The target is the bacterial large ribosomal subunit protein uL30.

Target sequence: MPKKKTKEKSLVVTWKRSAIGRKEDQKATIAALGLRRLNQTVVVPDNEVTQGMIKKVEHLVEVTNG

Starting antibody Fv, numbered sequentially along each chain: VH: QVQLVQSGAEVKKPGSSVKVSCKASGYTFIMHLMSWVRQAPGQGLEYLGIIGILTGATNYNEKFKGRVTITADKSTSTAYMELSSLRSEDTAVYYCARTILDVDSGLTNPDVWGQGTMVTVSS VL: DVVMTQSPLSLPVTLGQPASISCRSSQSLEDDGYGNYVYWFQQRPGQSPRRLIYKTSNRASGVPDRFSGSGSGTDFTLKISRVEAEDVGVYYCMQEDFFTLTFGQGTKLEIK

The predicted pose of the binder on its target:
């Protein structure tokens, strides 16, 4: 997905480890973040929902503040 | 069960705008994407654009660049498609479709479609 | 840009007989870390499209086993082993290339 410019708080998430062989809820979380390829970076809103989702896949992604 | 319910039919004049809504239920709205596809009378399916619900990121068919805007409201589980500068050629049924990103293939595909919204553009 | 070309565009079939619909893409999308897949949709008269086949050969939930998909490269096929009256409608193939969905022109299946 193309980057979206915003003034809102955001998190920059990079997909680092494959979801192959992982639980379906982790795969669903990677998909919801819009991550299609390893090393792809997405920008997501920083809120309670996205923080919980990222925690579910914290072992698969790298996260920085936007 | 998954359901997409769209807003009602609209009759518009050339040069105006239309905004179609698509209310999702039966699944976690932010976990999937939403595509918009239209079908002119007697014609095939034509992709307009897609939105990632969680991120708000969009991709648009270049044919409609500058005229189509796709948004979503997470609090109401509703996606929107707005088409501006309407022409008679924009007369069509407009569909929203829940779109699955399959992590293993990296590809998206629509799996559940709304009932369609007829938009008629006439003088 | 990928172009999907279906043939035939009109398919009259005798009830109970097999039907076959071809879909050809203008270029193969394989070998970019993604699958090279086609998706098939059915649109019955007056209804919204319904997903029949995903990832070339997998039937969607609730789709009868008389429907099957196959193919690779640029050539893909949807087959109906025994056409029933409820199968009347228009069938579309689709490929996705970087979030852009590209549909074939549609094949209208009718009972003759």
């Amino acid at each position: 997905m193309p980057k979206k410019k915003t003034k809102e708080k955001s998190l920059v998430v990079t997909w680092k480890r494959s979801a192959i062989g992982r639980k379906e809820d982790q795969k669903a979380t990677i998909a919801a973040l819009g991550l299609r390829r390893l090393n792809q970076t997405v920008v997501v809103p920083d809120n309670e929902v996205t923080q919980g989702m990222i925690k579910k896949v914290e072992h698969l992604v790298e996260v920085t503040n936007g | 069960q998954v359901q997409l319910v769209q807003s009602g039919a609209e009759v518009k004049k050339p040069g105006s705008s239309v905004k179609v809504s698509c209310k999702a239920s039966g699944y976690t709205f932010i976990m999937h994407l939403m595509s918009w596809v239209r079908q002119a009378p007697g014609q095939g399916l034509e992709y307009l654009g897609i939105i990632g619900i969680l991120t708000g990121a969009t991709n648009y068919n270049e044919k409609f660049k500058g005229r189509v805007t796709i948004t979503a409201d997470k609090s109401t589980s509703t996606a929107y498609m707005e088409l501006s500068s309407l022409r008679s050629e924009d007369t069509a049924v407009y569909y929203c479709a829940r779109t699955i990103l399959d992590v293993d293939s990296g590809l998206t595909n629509p799996d559940v479609w709304g009932q369609g919204t007829m938009v008629t553009v006439s003088s | 840009d990928v172009v999907m070309t279906q043939s035939p565009l009109s398919l009259p079939v005798t009830l109970g007989q097999p039907a076959s619909i071809s879909c050809r893409s203008s270029q193969s999308l394989e070998d970019d870390g993604y699958g090279n897949y086609v998706y098939w949709f059915q649109q019955r008269p007056g209804q919204s499209p319904r997903r029949l086949i995903y990832k070339t050969s997998n039937r969607a939930s609730g789709v009868p086993d008389r429907f099957s998909g196959s193919g690779s490269g640029t050539d893909f096929t949807l087959k109906i082993s025994r056409v029933e009256a409820e199968d009347v409608g228009v069938y579309y193939c689709m490929q996705e290339d970087f979030f852009t969905l590209t549909f074939g022109q549609g094949t209208k299946l009718e009972i003759k």

Every complex here is a computed model, and every binding outcome is a prediction drawn from it rather than a measurement.

## Step 1: heavy Leu33Phe

We begin in CDR-H1 with heavy Leu33Phe, a swap that is predicted to stabilize the complex by a large margin. The leucine has no lasting contact with the target, whereas the phenylalanine rests against target Gly34. Over in CDR-H2, heavy Thr55 also comes into contact with target Leu33.

Glycine has no side chain, so it leaves the backbone open to a flat ring, and that fit may be what helps here. We keep the swap, and this variant becomes the current lead.

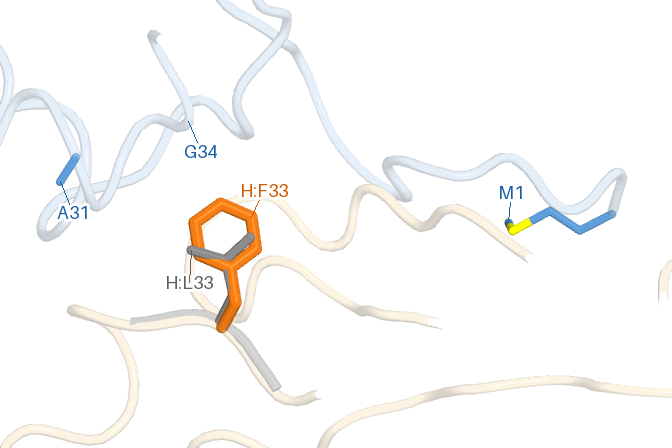
Heavy Leu33Phe, with the old side chain in gray, the new one in orange, and target Met1, Ala31 and Gly34 in blue. Each close-up shows one of several predicted models, with close polar atoms joined by dashes; only those that persist from model to model count as bonds in the text.

## Step 2: heavy Ala57Asn

With heavy Ala57Asn, in CDR-H2, the antibody is predicted to bind more tightly. In the current lead, the alanine does not reliably reach the target. Asparagine is longer, and it forms a hydrogen bond to the backbone of target Val43.

Notice that a hydrophobic residue in a strand can still offer a polar partner through its main chain. That bond is the likely source of the gain, and heavy Asn57 is carried forward.

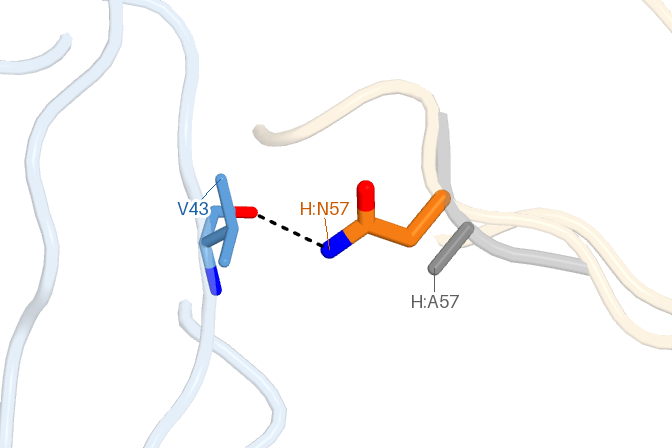
Heavy Ala57Asn beside target Val43.

## Step 3: light Tyr34Trp

Now we cross to CDR-L1, where light Tyr34Trp leaves predicted binding about the same. The tyrosine lies against target Arg37, and the larger tryptophan covers target Arg36 as well. Aromatic rings generally pair well with arginine, but the wider contact brings no evident benefit, so the current lead keeps its tyrosine.

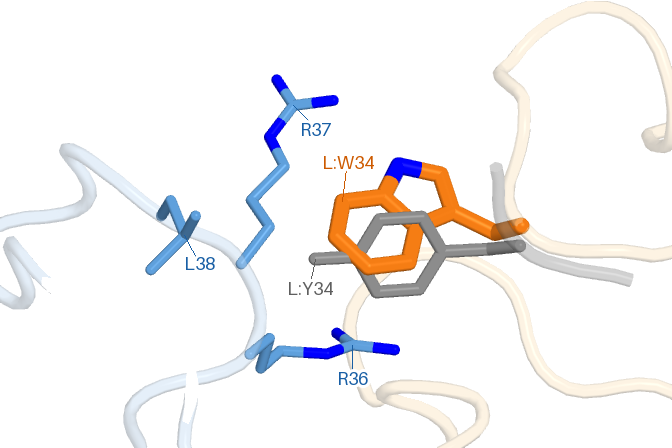
Light Tyr34Trp with target Arg36, Arg37 and Leu38.

## Step 4: heavy Thr55Asn

Back in CDR-H2, heavy Thr55Asn is predicted to destabilize the complex. Threonine touches target Leu33 and Val44, while asparagine holds on to Val44 alone. Its neighbors lose ground too: heavy Leu54 parts from target Ala32, and heavy Asn57 gives up its hydrogen bond to target Val43.

Elsewhere, heavy Leu101 meets target Arg36 and heavy Asp104 forms a salt bridge with target Lys27, but these do not make up the difference. Threonine's branched shape and methyl group probably suit this hydrophobic spot better than an amide does. We set the swap aside.

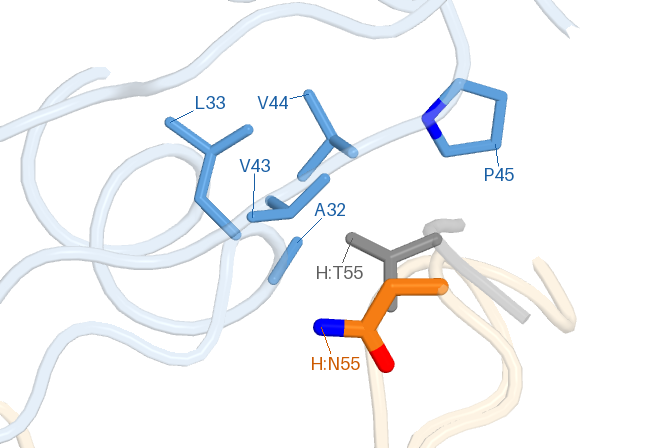
Heavy Thr55Asn among target Ala32, Leu33, Val43, Val44 and Pro45.

## Step 5: heavy Val103Trp

What about heavy Val103Trp, in CDR-H3? The predicted stability of the complex hardly moves. Valine sits against target Trp15, Lys27 and Ala31. Tryptophan keeps target Lys27 but exchanges the others for Ala19 and Ile20, in a target loop. It looks like an even trade of one hydrophobic patch for another, and the valine stays.

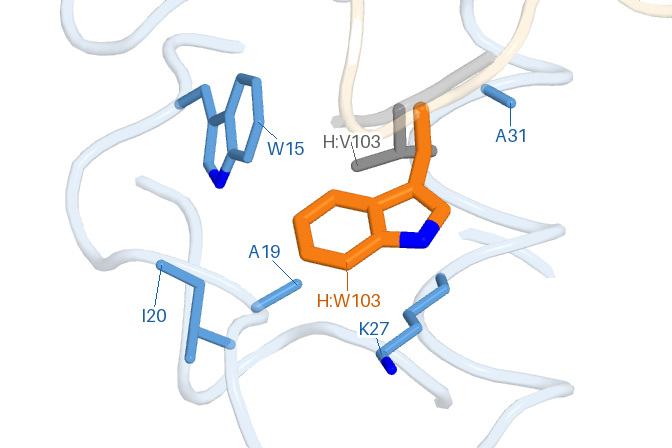
Heavy Val103Trp with target Trp15, Ala19, Ile20, Lys27 and Ala31.

## Step 6: light Phe99Asp

In CDR-L3, light Phe99Asp gives a variant predicted to bind about as tightly as the current lead. The phenylalanine leans on target Arg36. You might expect aspartate to pair with that positive charge, yet it finds no consistent partner on the target.

Instead, heavy Leu101 and light Phe98 pick up contact with target Arg36, which may compensate for the missing ring. The current lead is unchanged.

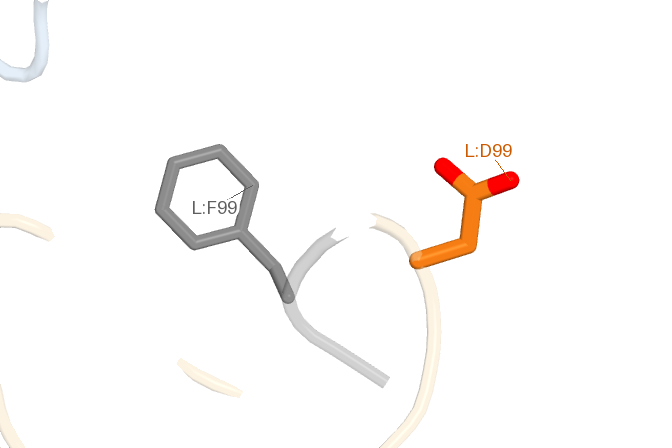
Light Phe99Asp, with the previous binder superimposed on the new pose and no target residue near enough to be drawn.

## Step 7: heavy Met31Asp

Next comes heavy Met31Asp in CDR-H1, and this variant is predicted to bind far more weakly. Methionine nestles against target Ala28, Ala32 and Met53, a nonpolar surface built from helices. With aspartate, the model gives no trustworthy arrangement of the complex, so we cannot read off new contacts.

A reasonable inference is that a short, charged side chain both forfeits the hydrophobic fit and is costly to pull out of water. We keep the methionine.

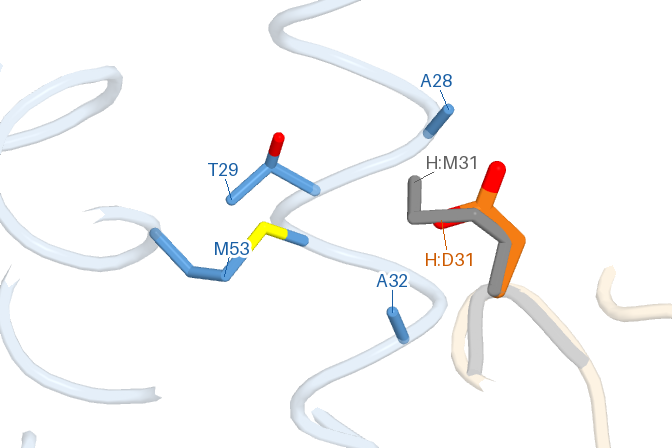
The heavy Met31Asp variant overlaid on the earlier design's pose, with target Ala28, Thr29, Ala32 and Met53.

## Step 8: light Tyr34Asn

Returning to CDR-L1, light Tyr34Asn is predicted to neither stabilize nor destabilize the complex appreciably. The ring's contact with target Arg37 disappears, and the smaller asparagine puts nothing lasting in its place. This suggests that the contact contributes little. The swap is not adopted.

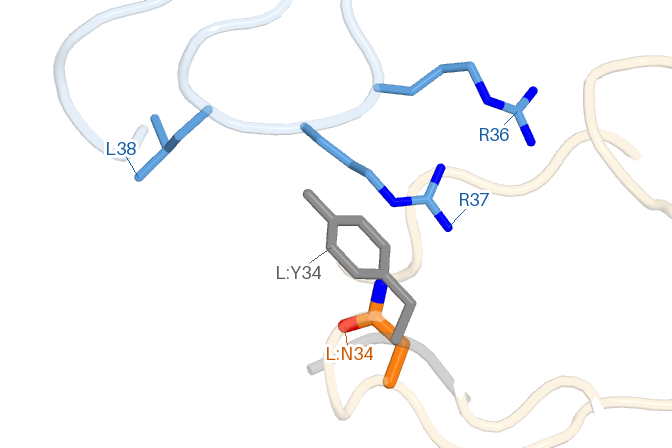
Light Tyr34Asn near target Arg36, Arg37 and Leu38.

## Step 9: light Tyr34Asp

At the same position, light Tyr34Asp again leaves predicted binding roughly level. Like asparagine, aspartate lets go of target Arg37, and it forms no persistent salt bridge. Placing a negative charge near this basic loop is apparently not enough to engage it, and we stay with tyrosine.

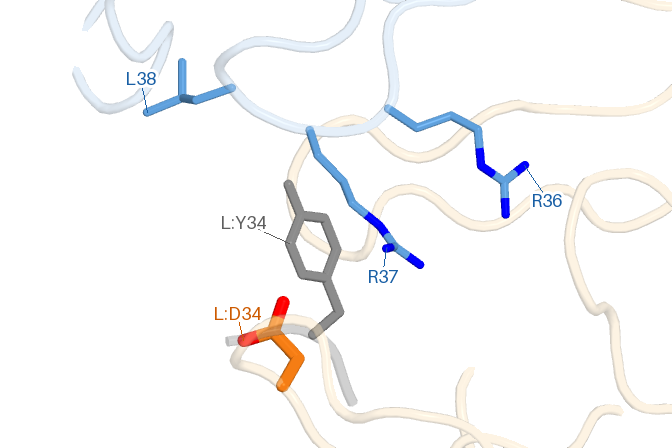
Light Tyr34Asp alongside target Arg36, Arg37 and Leu38.

## Step 10: heavy Asn57Ser

Weaker binding is what the model predicts for heavy Asn57Ser, in CDR-H2.

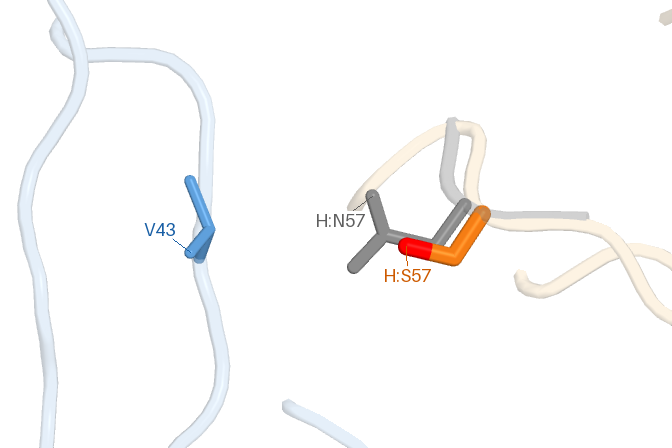
Heavy Asn57Ser next to target Val43.

## Step 11: heavy Leu54Ile

Staying in CDR-H2, heavy Leu54Ile is predicted to destabilize the complex. Leucine fits among target Ala32, Leu33, Thr50 and Met53. Isoleucine retains target Ala32 and Met53 and adds Val49, but loses Leu33 and Thr50. Heavy Met31 also slips away from target Met53.

These side chains are isomers and are both hydrophobic, so the likely issue is shape. Branching closer to the backbone seems to fit these helices less well, and leucine remains in place.

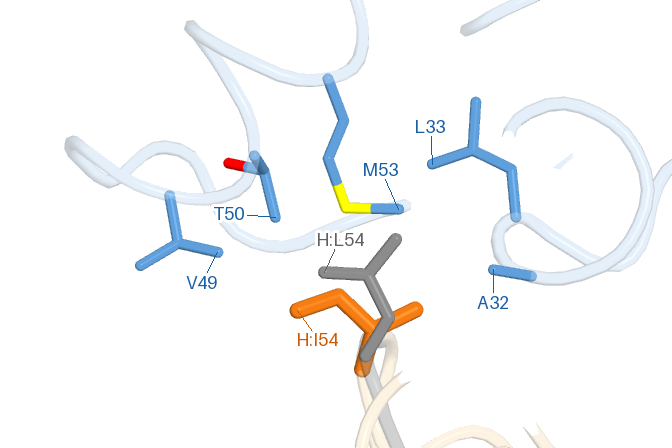
Heavy Leu54Ile among target Ala32, Leu33, Val49, Thr50 and Met53.

## Step 12: heavy Leu107Asn

For heavy Leu107Asn, in CDR-H3, the prediction is essentially no change in binding. Old and new side chains alike only graze target Arg36, which may be why the shift to a polar residue is tolerated. A salt bridge appears between heavy Asp104 and target Lys27 without a clear payoff. We continue with the same lead.

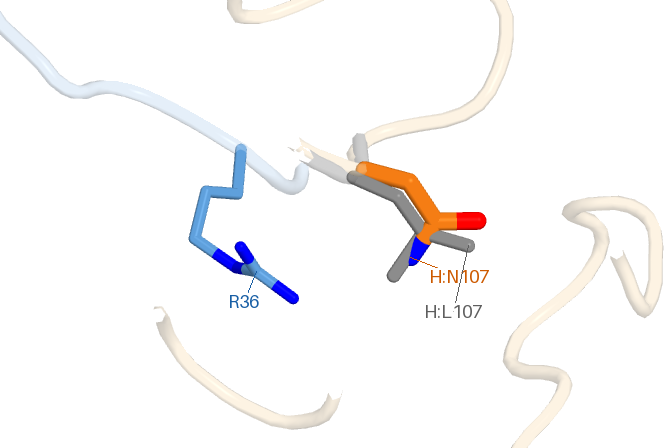
Heavy Leu107Asn and target Arg36.

## Step 13: heavy Thr55Glu

Heavy Thr55Glu, in CDR-H2, is predicted to destabilize the complex severely. Where threonine lies against target Leu33 and Val44, the glutamate variant cannot be placed on the target with any confidence.

Recall that asparagine is already unfavorable here. Glutamate is longer and charged, so it plausibly makes a still poorer match for those nonpolar side chains. Threonine stays.

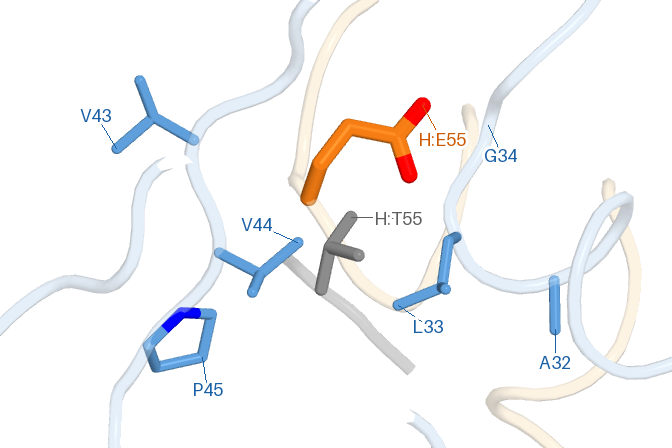
Heavy Thr55Glu with target Ala32, Leu33, Gly34, Val43, Val44 and Pro45.

## Step 14: light Tyr34Phe

With light Tyr34Phe, in CDR-L1, the complex is predicted to be about as stable as before. The swap removes only the hydroxyl group, and the ring still rests on target Arg37. The hydroxyl therefore seems dispensable, in keeping with the other variants at this position. The current lead stands.

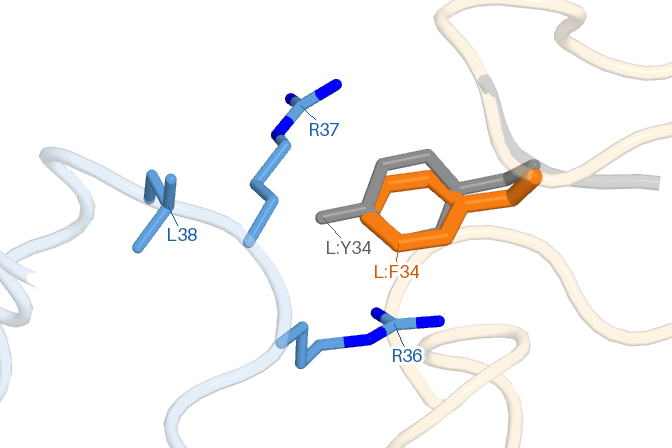
Light Tyr34Phe beside target Arg36, Arg37 and Leu38.

## Step 15: light Phe99Trp

In CDR-L3, light Phe99Trp gives an antibody that is predicted to bind more tightly. Tryptophan preserves phenylalanine's contact with target Arg36 and extends to target Met1, while heavy Leu101 also settles against that arginine.

The heavy Leu101 contact appears with light Phe99Asp too, without a gain, so the broader reach of the indole ring is the more likely explanation. This swap joins the current lead.

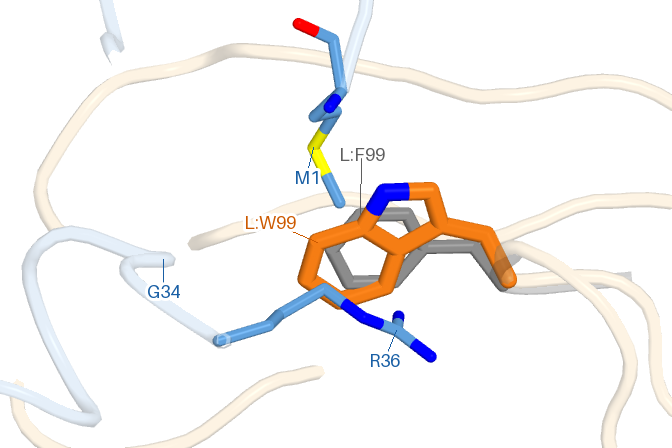
Light Phe99Trp with target Met1, Gly34 and Arg36.

## The resulting design and what uL30 asks of a binder

The best design of the series combines heavy Leu33Phe, heavy Ala57Asn and light Phe99Trp. It is predicted to bind far more tightly than the start, and its interface is modeled with confidence.

Final sequence: VH: QVQLVQSGAEVKKPGSSVKVSCKASGYTFIMHFMSWVRQAPGQGLEYLGIIGILTGNTNYNEKFKGRVTITADKSTSTAYMELSSLRSEDTAVYYCARTILDVDSGLTNPDVWGQGTMVTVSS VL: DVVMTQSPLSLPVTLGQPASISCRSSQSLEDDGYGNYVYWFQQRPGQSPRRLIYKTSNRASGVPDRFSGSGSGTDFTLKISRVEAEDVGVYYCMQEDFWTLTFGQGTKLEIK

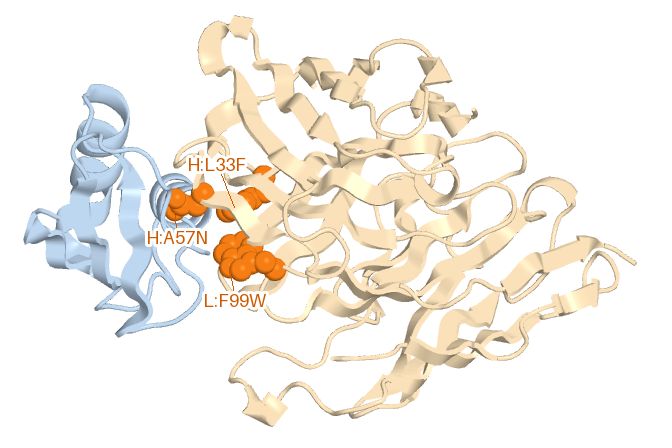
The whole final complex, with the target in pale blue, the binder in pale orange, and the side chains that differ from the start as orange spheres.

So what do the predictions favor? First, well-shaped, uncharged side chains on the surface around target Ala32, Leu33, Val44 and Met53. Heavy Met31, Leu54 and Thr55 fill that role. Beside them, heavy Asn57 supplies an amide long enough to reach the backbone of target Val43.

Second, they favor large aromatic rings at heavy 33 and light 99. Heavy Phe33 meets target Gly34 when introduced, although in the final model its partner is target Met1. Light Trp99 spans target Met1 and Arg36. That arginine also meets heavy Leu101, hydrogen-bonds with heavy Gly106 and forms a salt bridge with light Glu96, though no swap tests those positions.

The predictions argue most strongly against acidic residues at heavy 31 and 55, and also against asparagine at heavy 55, isoleucine at heavy 54 and a shorter side chain at heavy 57. Light 34, heavy 103 and heavy 107 accept the swaps we have seen with little effect. For this target, the models favor preserving the snug nonpolar fit and the backbone hydrogen bond, then adding aromatic surface near target Met1, Gly34 and Arg36.